Side-chain changes in a minibinder against a four-helix bundle copper-binding protein

The binder covers a helical face of a four-helix bundle copper-binding protein from an unclassified Bdellovibrio. Along this face, methionines and leucines lie among lysines and other polar side chains. The binder has 73 residues and initially meets the target mainly through its third and fourth helices and nearby loops. All structures and outcomes described here are computed by a model and remain unverified by experiment.

Target sequence: MASNSVQDSETAKCIKACMNCTKACMEALHYLLQQGVSGKNVSVLQMCAEACQLSSKMMLAELEFHHQACELSFELSTACAAICASYDDPLMQRCAEACRHCSETCRGMAGMTVHMKGTAKDLRSTLPSTRL

Starting binder sequence: ESLWDRLDRFLDELGAPEELRRAARREVRRMLRGYEDEDEDFKEGAVYVAVSAVLPSVSSRRLHRVFARHFLR

Predicted complex (target, then binder):
């Protein structure tokens, strides 16, 4: 039973969060398009949905590159949570929560590969992102 | 209406040939294995992800538009 390792459990949580976030971003996108909204916020929702799809696919295929995909998903889902939270609508508030949860789980998954140097102290605090 | 009925209509509107429809159903089933207790939002997200993987030639815009008709209000 593959569910006994801590990594398997954390990966499963992140897969769940990314699937939920994919759906949430698509609902939020649909809501904004019905309101006639266009522009960067719409594009961010689209890209977040695509990034979360990519992260899900990579994790399910057990590809090592999922850490890098999760870094992107972390950044995009953080932005999407802020966008969704700015709307006074229950659907958008629920989408904001799904995006915040996805951001949290993706940050954890991303952190595992960003520090591949391994010898520096906490250099993450001095970089603008956790990439490379 | 079941998730699988909506999946079939989604694939029908996308014009997926039968071999890709079978592949999409297999992929959804594979993604849901171990997550059977999850809510409908998870399962619907998995449908989107699975279909996007099986039909990569469908543009993101068309995929979203057709998905919205069958899964979003």
């Amino acid at each position: 039973m593959a569910s006994n390792s801590v990594q398997d459990s954390e990966t499963a949580k992140c897969i769940k969060a990314c699937m939920n976030c994919t759906k949430a971003c698509m609902e939020a996108l649909h809501y904004l398009l019905q309101q006639g909204v266009s522009g960067k916020n719409v594009s961010v929702l689209q890209m977040c949905a695509e990034a979360c799809q990519l992260s899900s696919k990579m994790m399910l295929a057990e590809l090592e590159f999922h850490h890098q995909a999760c870094e992107l998903s972390f950044e995009l889902s953080t932005a999407c949570a802020a966008i969704c939270a700015s709307y006074d609508d229950p659907l958008m508030q629920r989408c904001a929560e799904a995006c915040r949860h996805c951001s949290e789980t993706c940050r954890g998954m991303a952190g595992m590969t960003v520090h591949m140097k391994g010898t520096a102290k906490d250099l993450r605090s001095t970089l603008p992102s956790t990439r490379l | 209406e079941s998730l699988w009925d909506r999946l079939d209509r989604f694939l029908d509107e996308l014009g997926a040939p039968e071999e890709l429809r079978r592949a999409a159903r297999r992929e959804v089933r594979r993604m849901l294995r171990g997550y059977e207790d999850e809510d409908e939002d998870f399962k619907e997200g998995a449908v989107y992800v699975a279909v996007s993987a099986v039909l990569p030639s469908v543009s993101s815009r068309r995929l979203h538009r057709v998905f919205a008709r069958h899964f979003l209000r």

Each mutant is made from, and compared with, the running best, which at first is the starting design. All changes are in the binder.

Upon Leu72Phe, the complex with the target is predicted to form less readily. Leu72, in the binder's C-terminal loop, lies against target Lys23, Glu27 and His30. Phenylalanine keeps these neighbours and also reaches target Met26, so the contacts do not explain the decline. The starting design remains the running best.

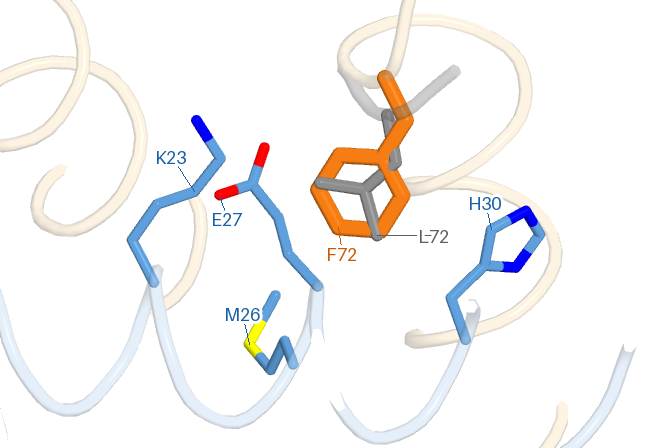
Leu72Phe beside target Lys23, Met26, Glu27 and His30, with the old side chain gray, the new one orange and target residues blue. The close-ups each come from a single predicted structure, whose polar contacts are dashed; the discussion ignores those that don't recur across predictions.

Variant Asp5Glu/Met31Ile/Gly45Ala/Ser57Gly behaves in the model as an improved binder. In helix 3, Gly45 only grazes target Met19 and Lys23, whereas alanine rests on Met19, a contact that binder Ala46 gives up. In helix 2, Ile31 keeps the methionine's contact with target Leu60 but loses Met19. Binder positions 5 and 57 make no lasting target contact before or after. Alanine may help by adding nonpolar surface and steadying the helix, but its effect is not isolated. All four changes are carried forward.

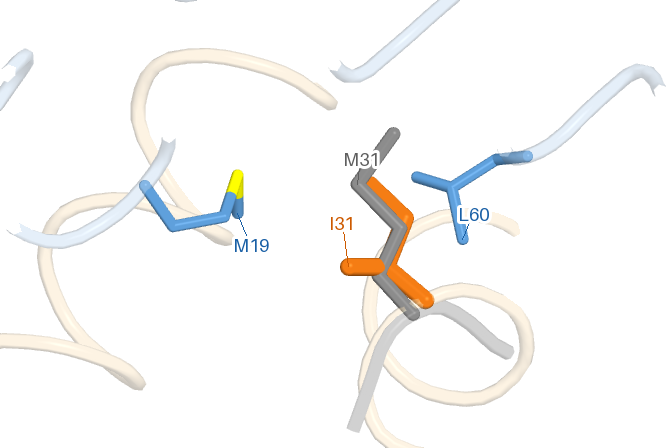
Met31Ile with target Met19 and Leu60.

Predicted binding after Ile31Met/Ala45Leu/Ala53Ser/Leu72Phe is far worse than that of the running best. Beforehand, binder Ile31 touches target Leu60, Ala45 touches Met19, Ala53 skims Lys57, and Leu72 spans Lys23, Met26, Glu27 and His30. The mutant has no reliable placement on the target, so its contacts cannot be read. Leucine may be too large for position 45, although the other changes could contribute. The mutant is set aside.

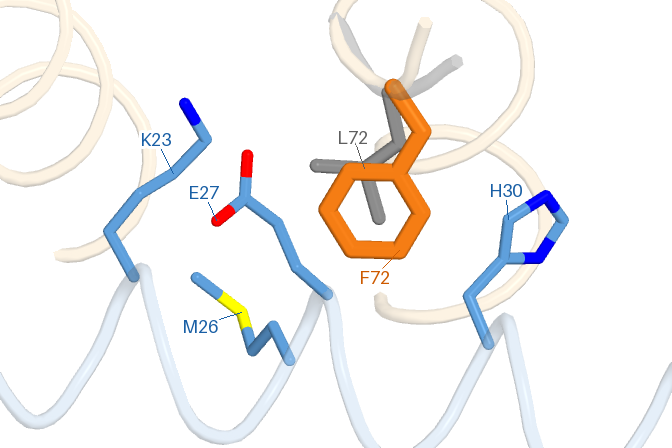
Leu72Phe overlaid on the earlier design's pose, with target Lys23, Met26, Glu27 and His30.

The binder bearing Ser52Met is expected to engage the target much less tightly than the running best does. Ser52, in helix 3, hydrogen-bonds to target Gln53 and Lys57, whereas methionine merely lies against Gln53. Binder Tyr48 also trades target Gln53 for Thr22, and binder His64 loses its hydrogen bond to the backbone of target Met26. A long nonpolar side chain appears to suit this polar spot poorly and to disturb its neighbours. Serine stays.

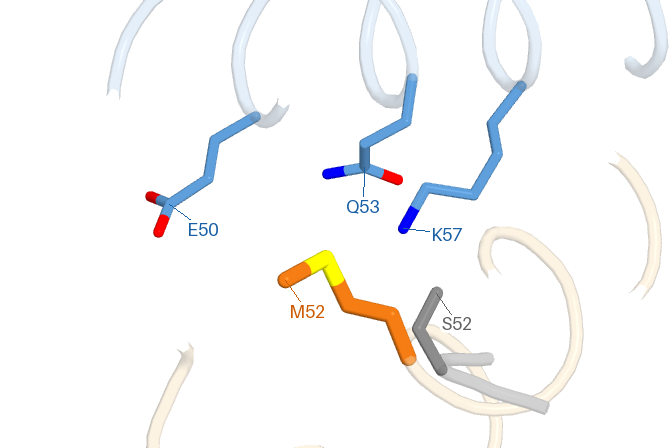
Ser52Met with target Glu50, Gln53 and Lys57.

Phe42Trp renders the binder neither more nor less potent at binding the target, according to the prediction. Both rings, in helix 3, cover target Lys16 and Met19. Tryptophan adds a hydrogen bond to the Lys16 backbone, and binder Tyr35 gains contact with that lysine. The site seems to have room for either aromatic side chain without rewarding the larger one, and Phe42 is retained.

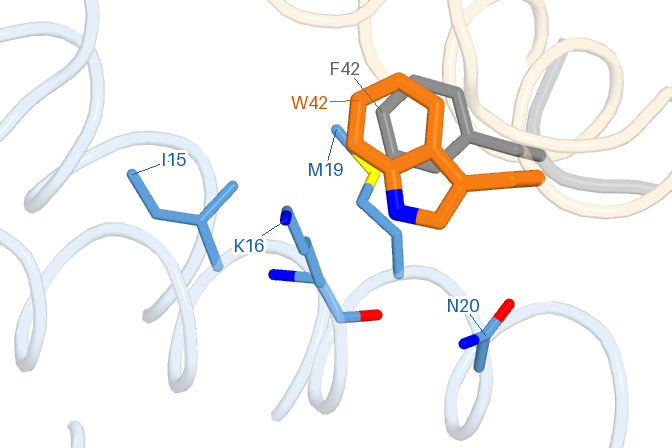
Phe42Trp with target Ile15, Lys16, Met19 and Asn20.

For Glu38Ser/Ser60Tyr, the computed result against the target is a regression from the running best. Binder Glu38, in a loop, lies along target Lys16 and forms a salt bridge with it, while the short, neutral serine hardly reaches it. In helix 4, Ser60 hydrogen-bonds to target Glu50, and tyrosine instead leans on Gln46. Binder Asp41 no longer sits near the like charge of target Glu27, but any relief seems insufficient. Either lost polar interaction could account for the result, and neither change is kept.

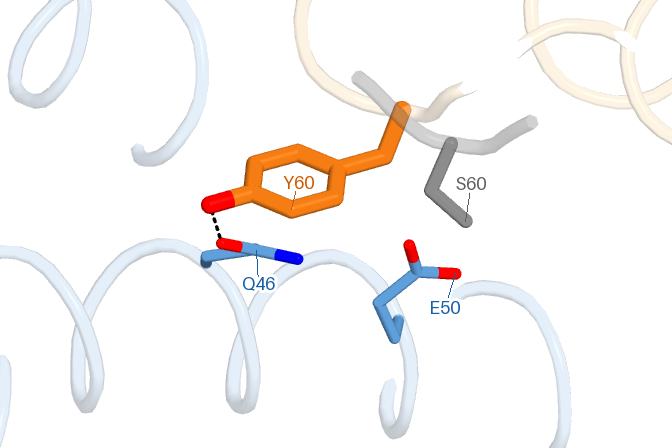
Ser60Tyr with target Gln46 and Glu50.

Upon Val49Met, the complex is predicted to form more readily. Val49, in helix 3, contacts target Met19, Gln53 and Lys57, and methionine retains Met19 and Lys57. Binder Phe42 now reaches target Ile15, although binder Ile31 leaves target Leu60 and binder Ser52 loses its hydrogen bonds to Gln53 and Lys57. The flexible methionine may fit better between Met19 and the hydrocarbon stem of Lys57, and it favours a helix more than valine does. The serine's hydrogen bonds are apparently dispensable here. This mutant becomes the running best.

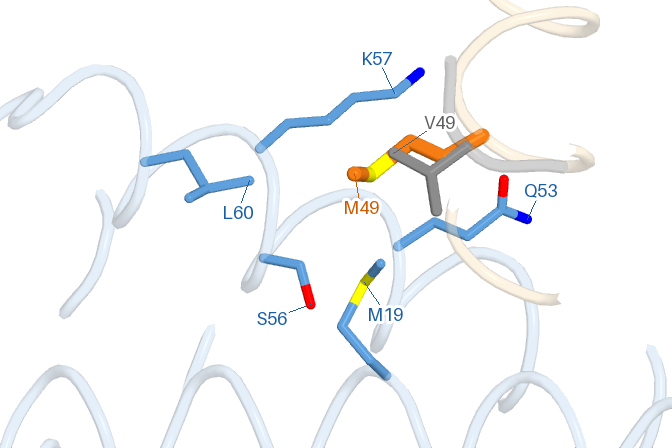
Val49Met with target Met19, Gln53, Ser56, Lys57 and Leu60.

Variant Glu38Tyr behaves in the model as a compromised binder. The glutamate's salt bridge and packing with target Lys16 disappear, and the tyrosine finds no stable partner on the target. Because this change is made alone, it supports the inference that an acidic side chain opposite Lys16 is useful, which also fits the earlier mutant containing Ser38. Glutamate is kept.

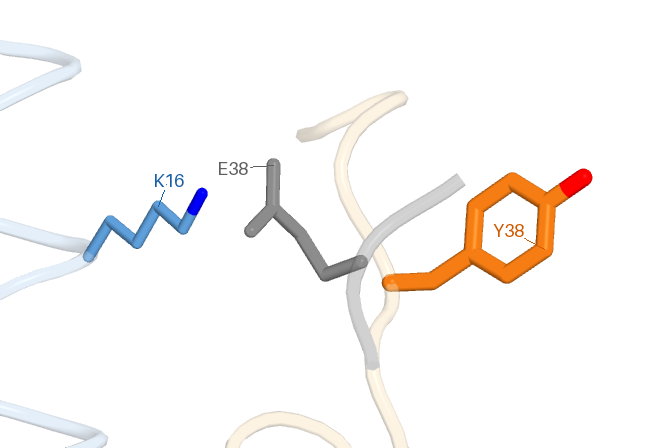
Glu38Tyr with target Lys16.

Binding after Phe67Val is predicted to be far worse than that of the running best. Phe67, in helix 4, lies across target Lys23 and Met26, where a broad ring can cover both the lysine's stem and the methionine. With valine, the model finds no dependable arrangement of the complex. The small, branched side chain probably cannot fill this space, and Phe67 stays.

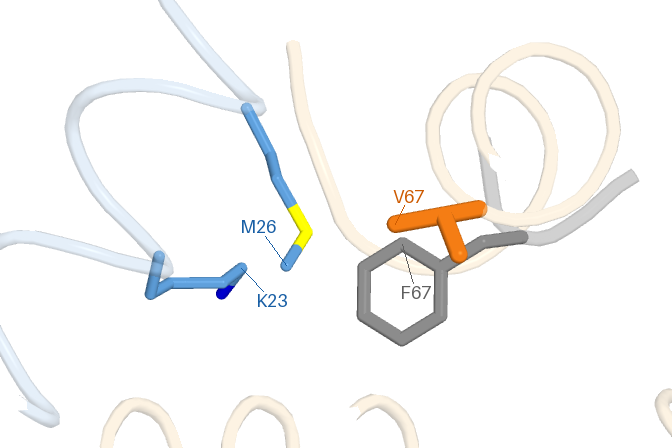
Phe67Val overlaid on the earlier design's pose, with target Lys23 and Met26.

The binder bearing Tyr35Phe/Glu38Asn/Ser52Phe/Arg73Glu is expected to engage the target much less tightly than the running best does. At binder loop position 35, phenylalanine keeps target Ile15 and Lys16 and adds Ala12 and Leu60. Binder Phe52 settles against target Gln53, and the terminal Glu73 hydrogen-bonds to target His30, which arginine only brushes. However, binder Asn38 lacks the salt bridge to Lys16, Phe42 loses Ile15, and His64 loses His30. Removing the charge at 38 and adding bulk at 52 both echo earlier setbacks, though blame cannot be apportioned. None of the changes is adopted.

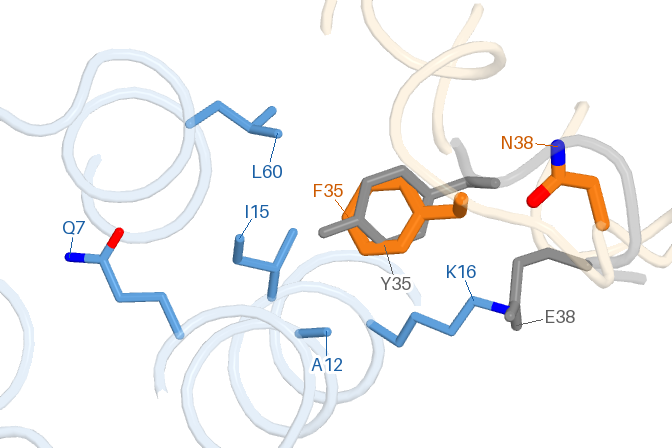
Tyr35Phe and Glu38Asn with target Gln7, Ala12, Ile15, Lys16 and Leu60.

Asp41Glu renders the binder far less potent at binding the target in the prediction. Both acids, in helix 3, form a salt bridge with target Lys23 and sit near target Glu27, but only aspartate also packs against the lysine. Binder Phe42 loses target Ile15 and Leu72 loses His30, while binder Ile31 gains Met19 and Leu60 and Ala45 gains Lys23. One extra methylene may shift how the binder sits, suggesting that length matters as well as charge. Aspartate is retained.

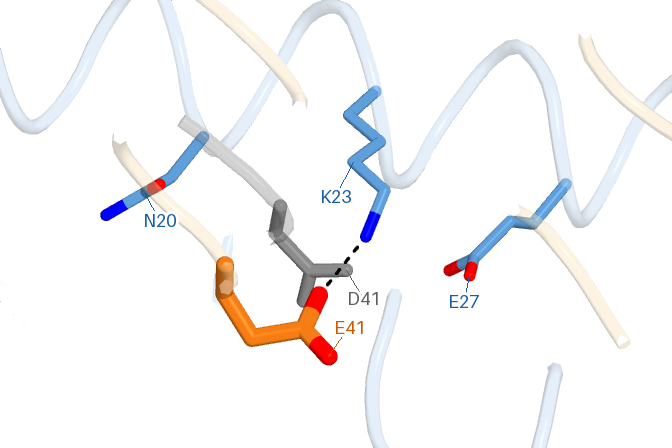
Asp41Glu with target Asn20, Lys23 and Glu27.

For Met49Asp/Ser60Lys/Arg61His/Phe67Tyr, the computed result is a large regression from the running best. Binder Asp49 hydrogen-bonds to target Gln53 and Ser56 and still touches Lys57, but abandons Met19. In helix 4, Lys60 bonds to target Gln53 in place of the serine's Glu50, His61 loses the arginine's faint contact with Gln46, and Tyr67 keeps Met26 but not Lys23. Binder Ser52 regains its hydrogen bonds, while binder Tyr35 and Phe42 leave target Ile15. The added polar contacts seem a poor exchange for nonpolar packing, although no change is isolated. The running best stands.

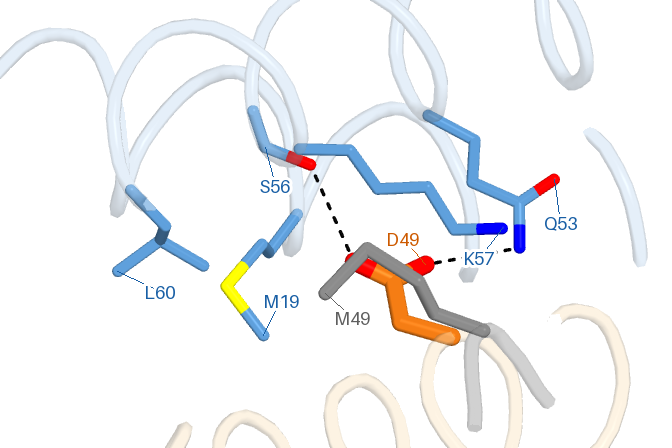
Met49Asp with target Met19, Gln53, Ser56, Lys57 and Leu60.

Upon His64Leu/Leu72Phe, the complex is predicted to form more readily. In helix 4, Leu64 gives up the histidine's hydrogen bond to the backbone of target Met26 but still contacts Met26, Leu29 and His30, a largely nonpolar patch that plausibly suits it. Phe72 has the same target neighbours as the leucine it replaces, and binder Arg61 gains contact with target Leu33. Leu72Phe alone was unfavourable in the starting design, so the benefit may come from Leu64, from the pairing, or from the changed background. Both changes are carried forward.

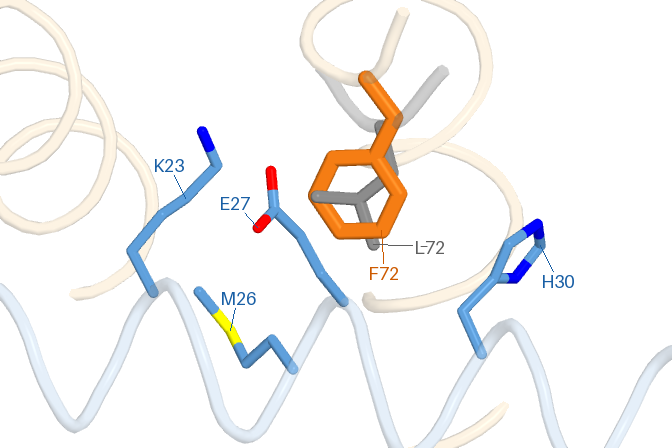
Leu72Phe with target Lys23, Met26, Glu27 and His30.

Variant Glu44Asn/Met49Pro behaves in the model as a severely compromised binder. In the running best, binder Glu44 forms a salt bridge with target Lys23, and Met49 touches target Met19, Gln53 and Lys57. The mutant cannot be placed on the target with confidence. Asparagine removes a charge, and proline, lacking a backbone amide hydrogen, may distort helix 3. Their effects are not separated, and both are discarded.

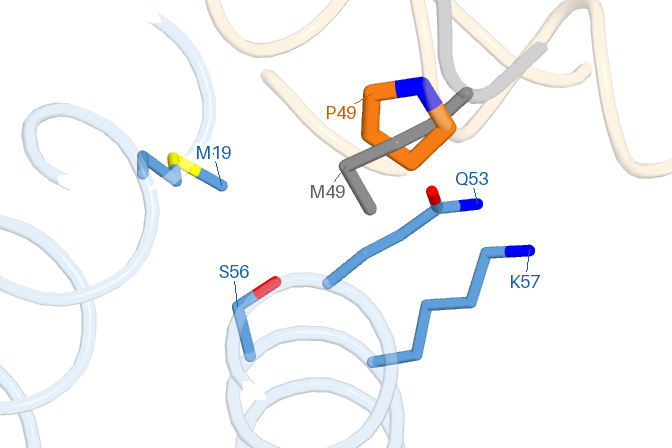
Met49Pro with target Met19, Gln53, Ser56 and Lys57.

Predicted binding after Ala45Asp/Phe72Leu is far worse than that of the running best. Binder Ala45 sits against target Met19 and Thr22, and Phe72 against Lys23, Met26, Glu27 and His30. No trustworthy model of the mutant complex emerges. Since earlier designs accommodate Leu72, the charge placed against Met19 is the likelier cause, though it is not tested alone. Neither change is kept.

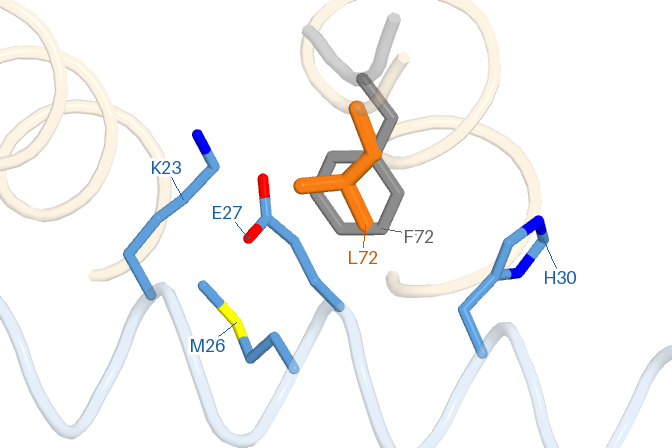
Phe72Leu overlaid on the earlier design's pose, with target Lys23, Met26, Glu27 and His30.

The binder bearing Glu44Ala is expected to engage the target about as tightly as the running best does. Alanine, in helix 3, still touches target Lys23 but cannot form the salt bridge. That bridge therefore seems dispensable, perhaps because binder Asp41 pairs with the same lysine. This also points towards proline as the main problem in Glu44Asn/Met49Pro. With no clear gain, Glu44 remains.

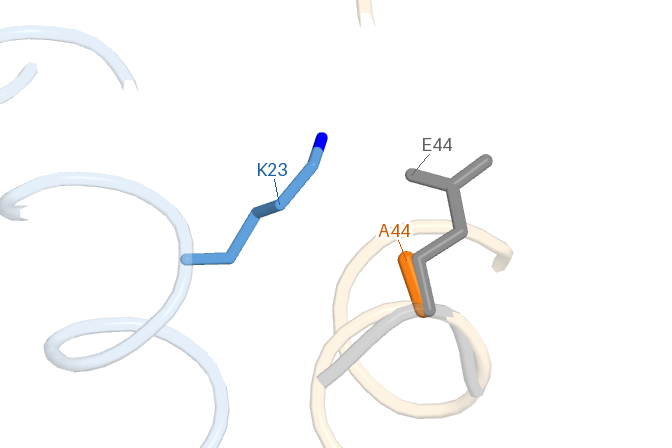
Glu44Ala with target Lys23.

Ala68Ile renders the binder far less potent at binding the target, as modelled. Either side chain, in helix 4, contacts target His30. With isoleucine, however, binder Leu64 loses His30 and binder Arg61 loses target Leu33. The bulkier, branched residue may prop the helix away from the target. Alanine stays.

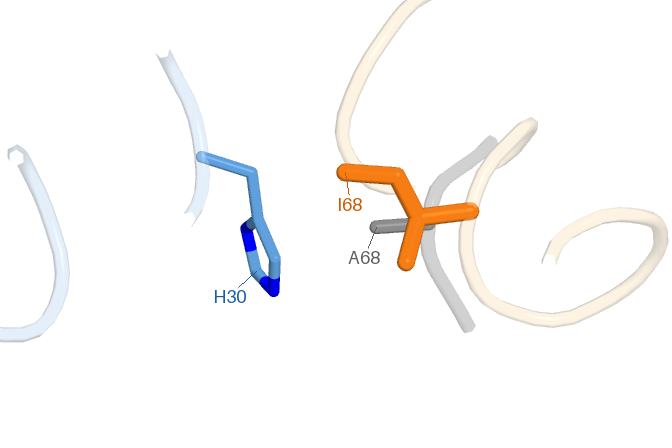
Ala68Ile with target His30.

For Glu44Trp/Tyr48Ile/Arg61Tyr/Phe72Tyr, the computed result is a large regression from the running best. The changes replace the binder residues that meet target Lys23 (Glu44), Met26 and Gln53 (Tyr48), Leu33 (Arg61), and the stretch from Lys23 to His30 (Phe72). The mutant's position on the target is too uncertain to assign contacts. Losing the Tyr48 ring over Met26 or crowding Lys23 with tryptophan could matter, but the cause is unresolved. The mutant is dropped.

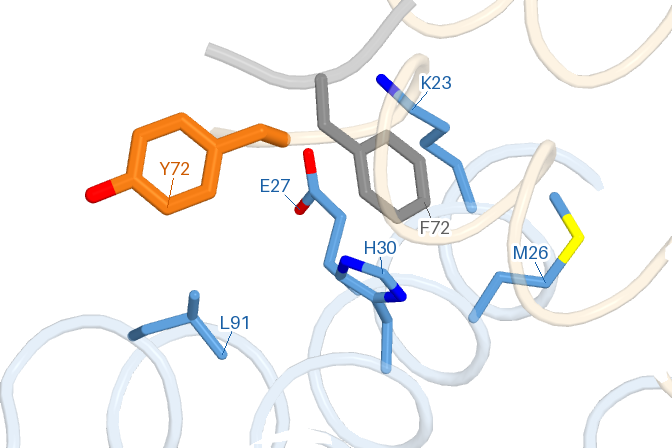
Phe72Tyr overlaid on the earlier design's pose, with target Lys23, Met26, Glu27, His30 and Leu91.

Upon Tyr35Lys/Leu64Phe, the complex is predicted to form much less readily. Binder Tyr35 covers target Ile15 and Leu60, whereas lysine makes no persistent contact. Phe64 keeps the leucine's neighbours, target Met26, Leu29 and His30. Binder Ala45 loses target Thr22 and Arg61 loses Leu33, while binder Asp39 gains a hydrogen bond to target Asn20. Uncovering a nonpolar patch and crowding helix 4 are both plausible causes, and neither change is kept.

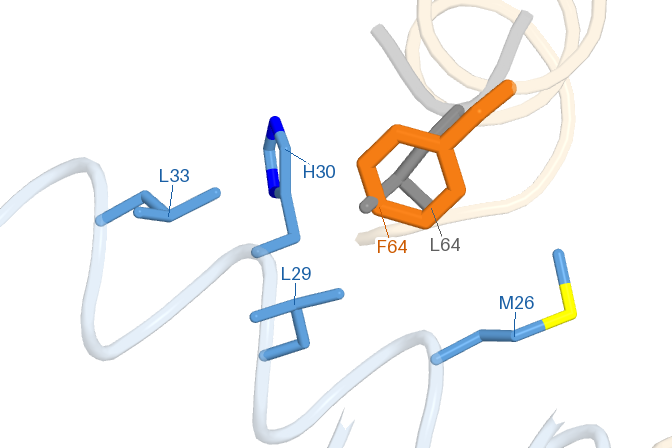
Leu64Phe with target Met26, Leu29, His30 and Leu33.

The best design overall carries Asp5Glu/Met31Ile/Gly45Ala/Val49Met/Ser57Gly/His64Leu/Leu72Phe. It is predicted to bind far better than the starting design, and its interface is modelled with confidence.

Final binder sequence: ESLWERLDRFLDELGAPEELRRAARREVRRILRGYEDEDEDFKEAAVYMAVSAVLPGVSSRRLLRVFARHFFR

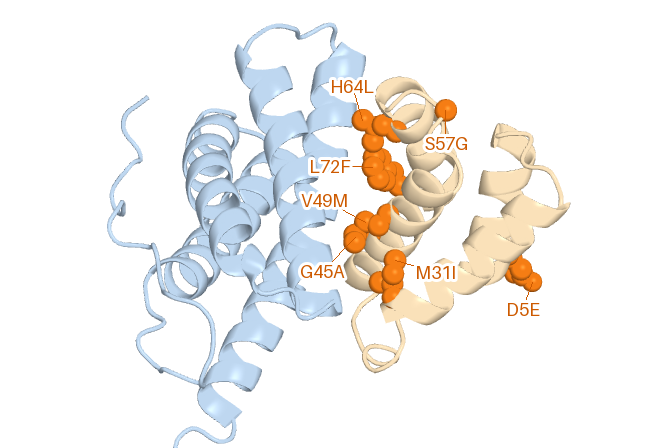
The whole final complex, with the target pale blue, the binder pale orange and the side chains that differ from the start shown as orange spheres.

For this target, the predictions favour well-fitted nonpolar cover around its two methionines, Met19 and Met26. Around Met19, the binder supplies an aromatic ring at 42, either phenylalanine or tryptophan, a small alanine at 45 and a flexible methionine at 49, with Tyr35 covering nearby target Ile15 and Leu60. Around Met26, it supplies Tyr48, Leu64, Phe67 and Phe72, with a small residue at 68 facing target His30. The preferences at binder positions 49, 67 and 68 rest on single changes. Those at 35, 45, 48 and 64 are inferred from combinations, and Phe72 is favoured only in the design that also has Leu64.

The predictions also favour a glutamate at binder position 38 opposite target Lys16 and a short aspartate at 41 opposite target Lys23, while the charge at 44 appears optional. They argue against added bulk at 52 or 68, a small side chain in place of Phe67 and, less directly, large or charged residues at 45 and aspartate or proline at 49. On this surface, an extra contact or hydrogen bond is not in itself a predicted gain, particularly when neighbouring packing is lost.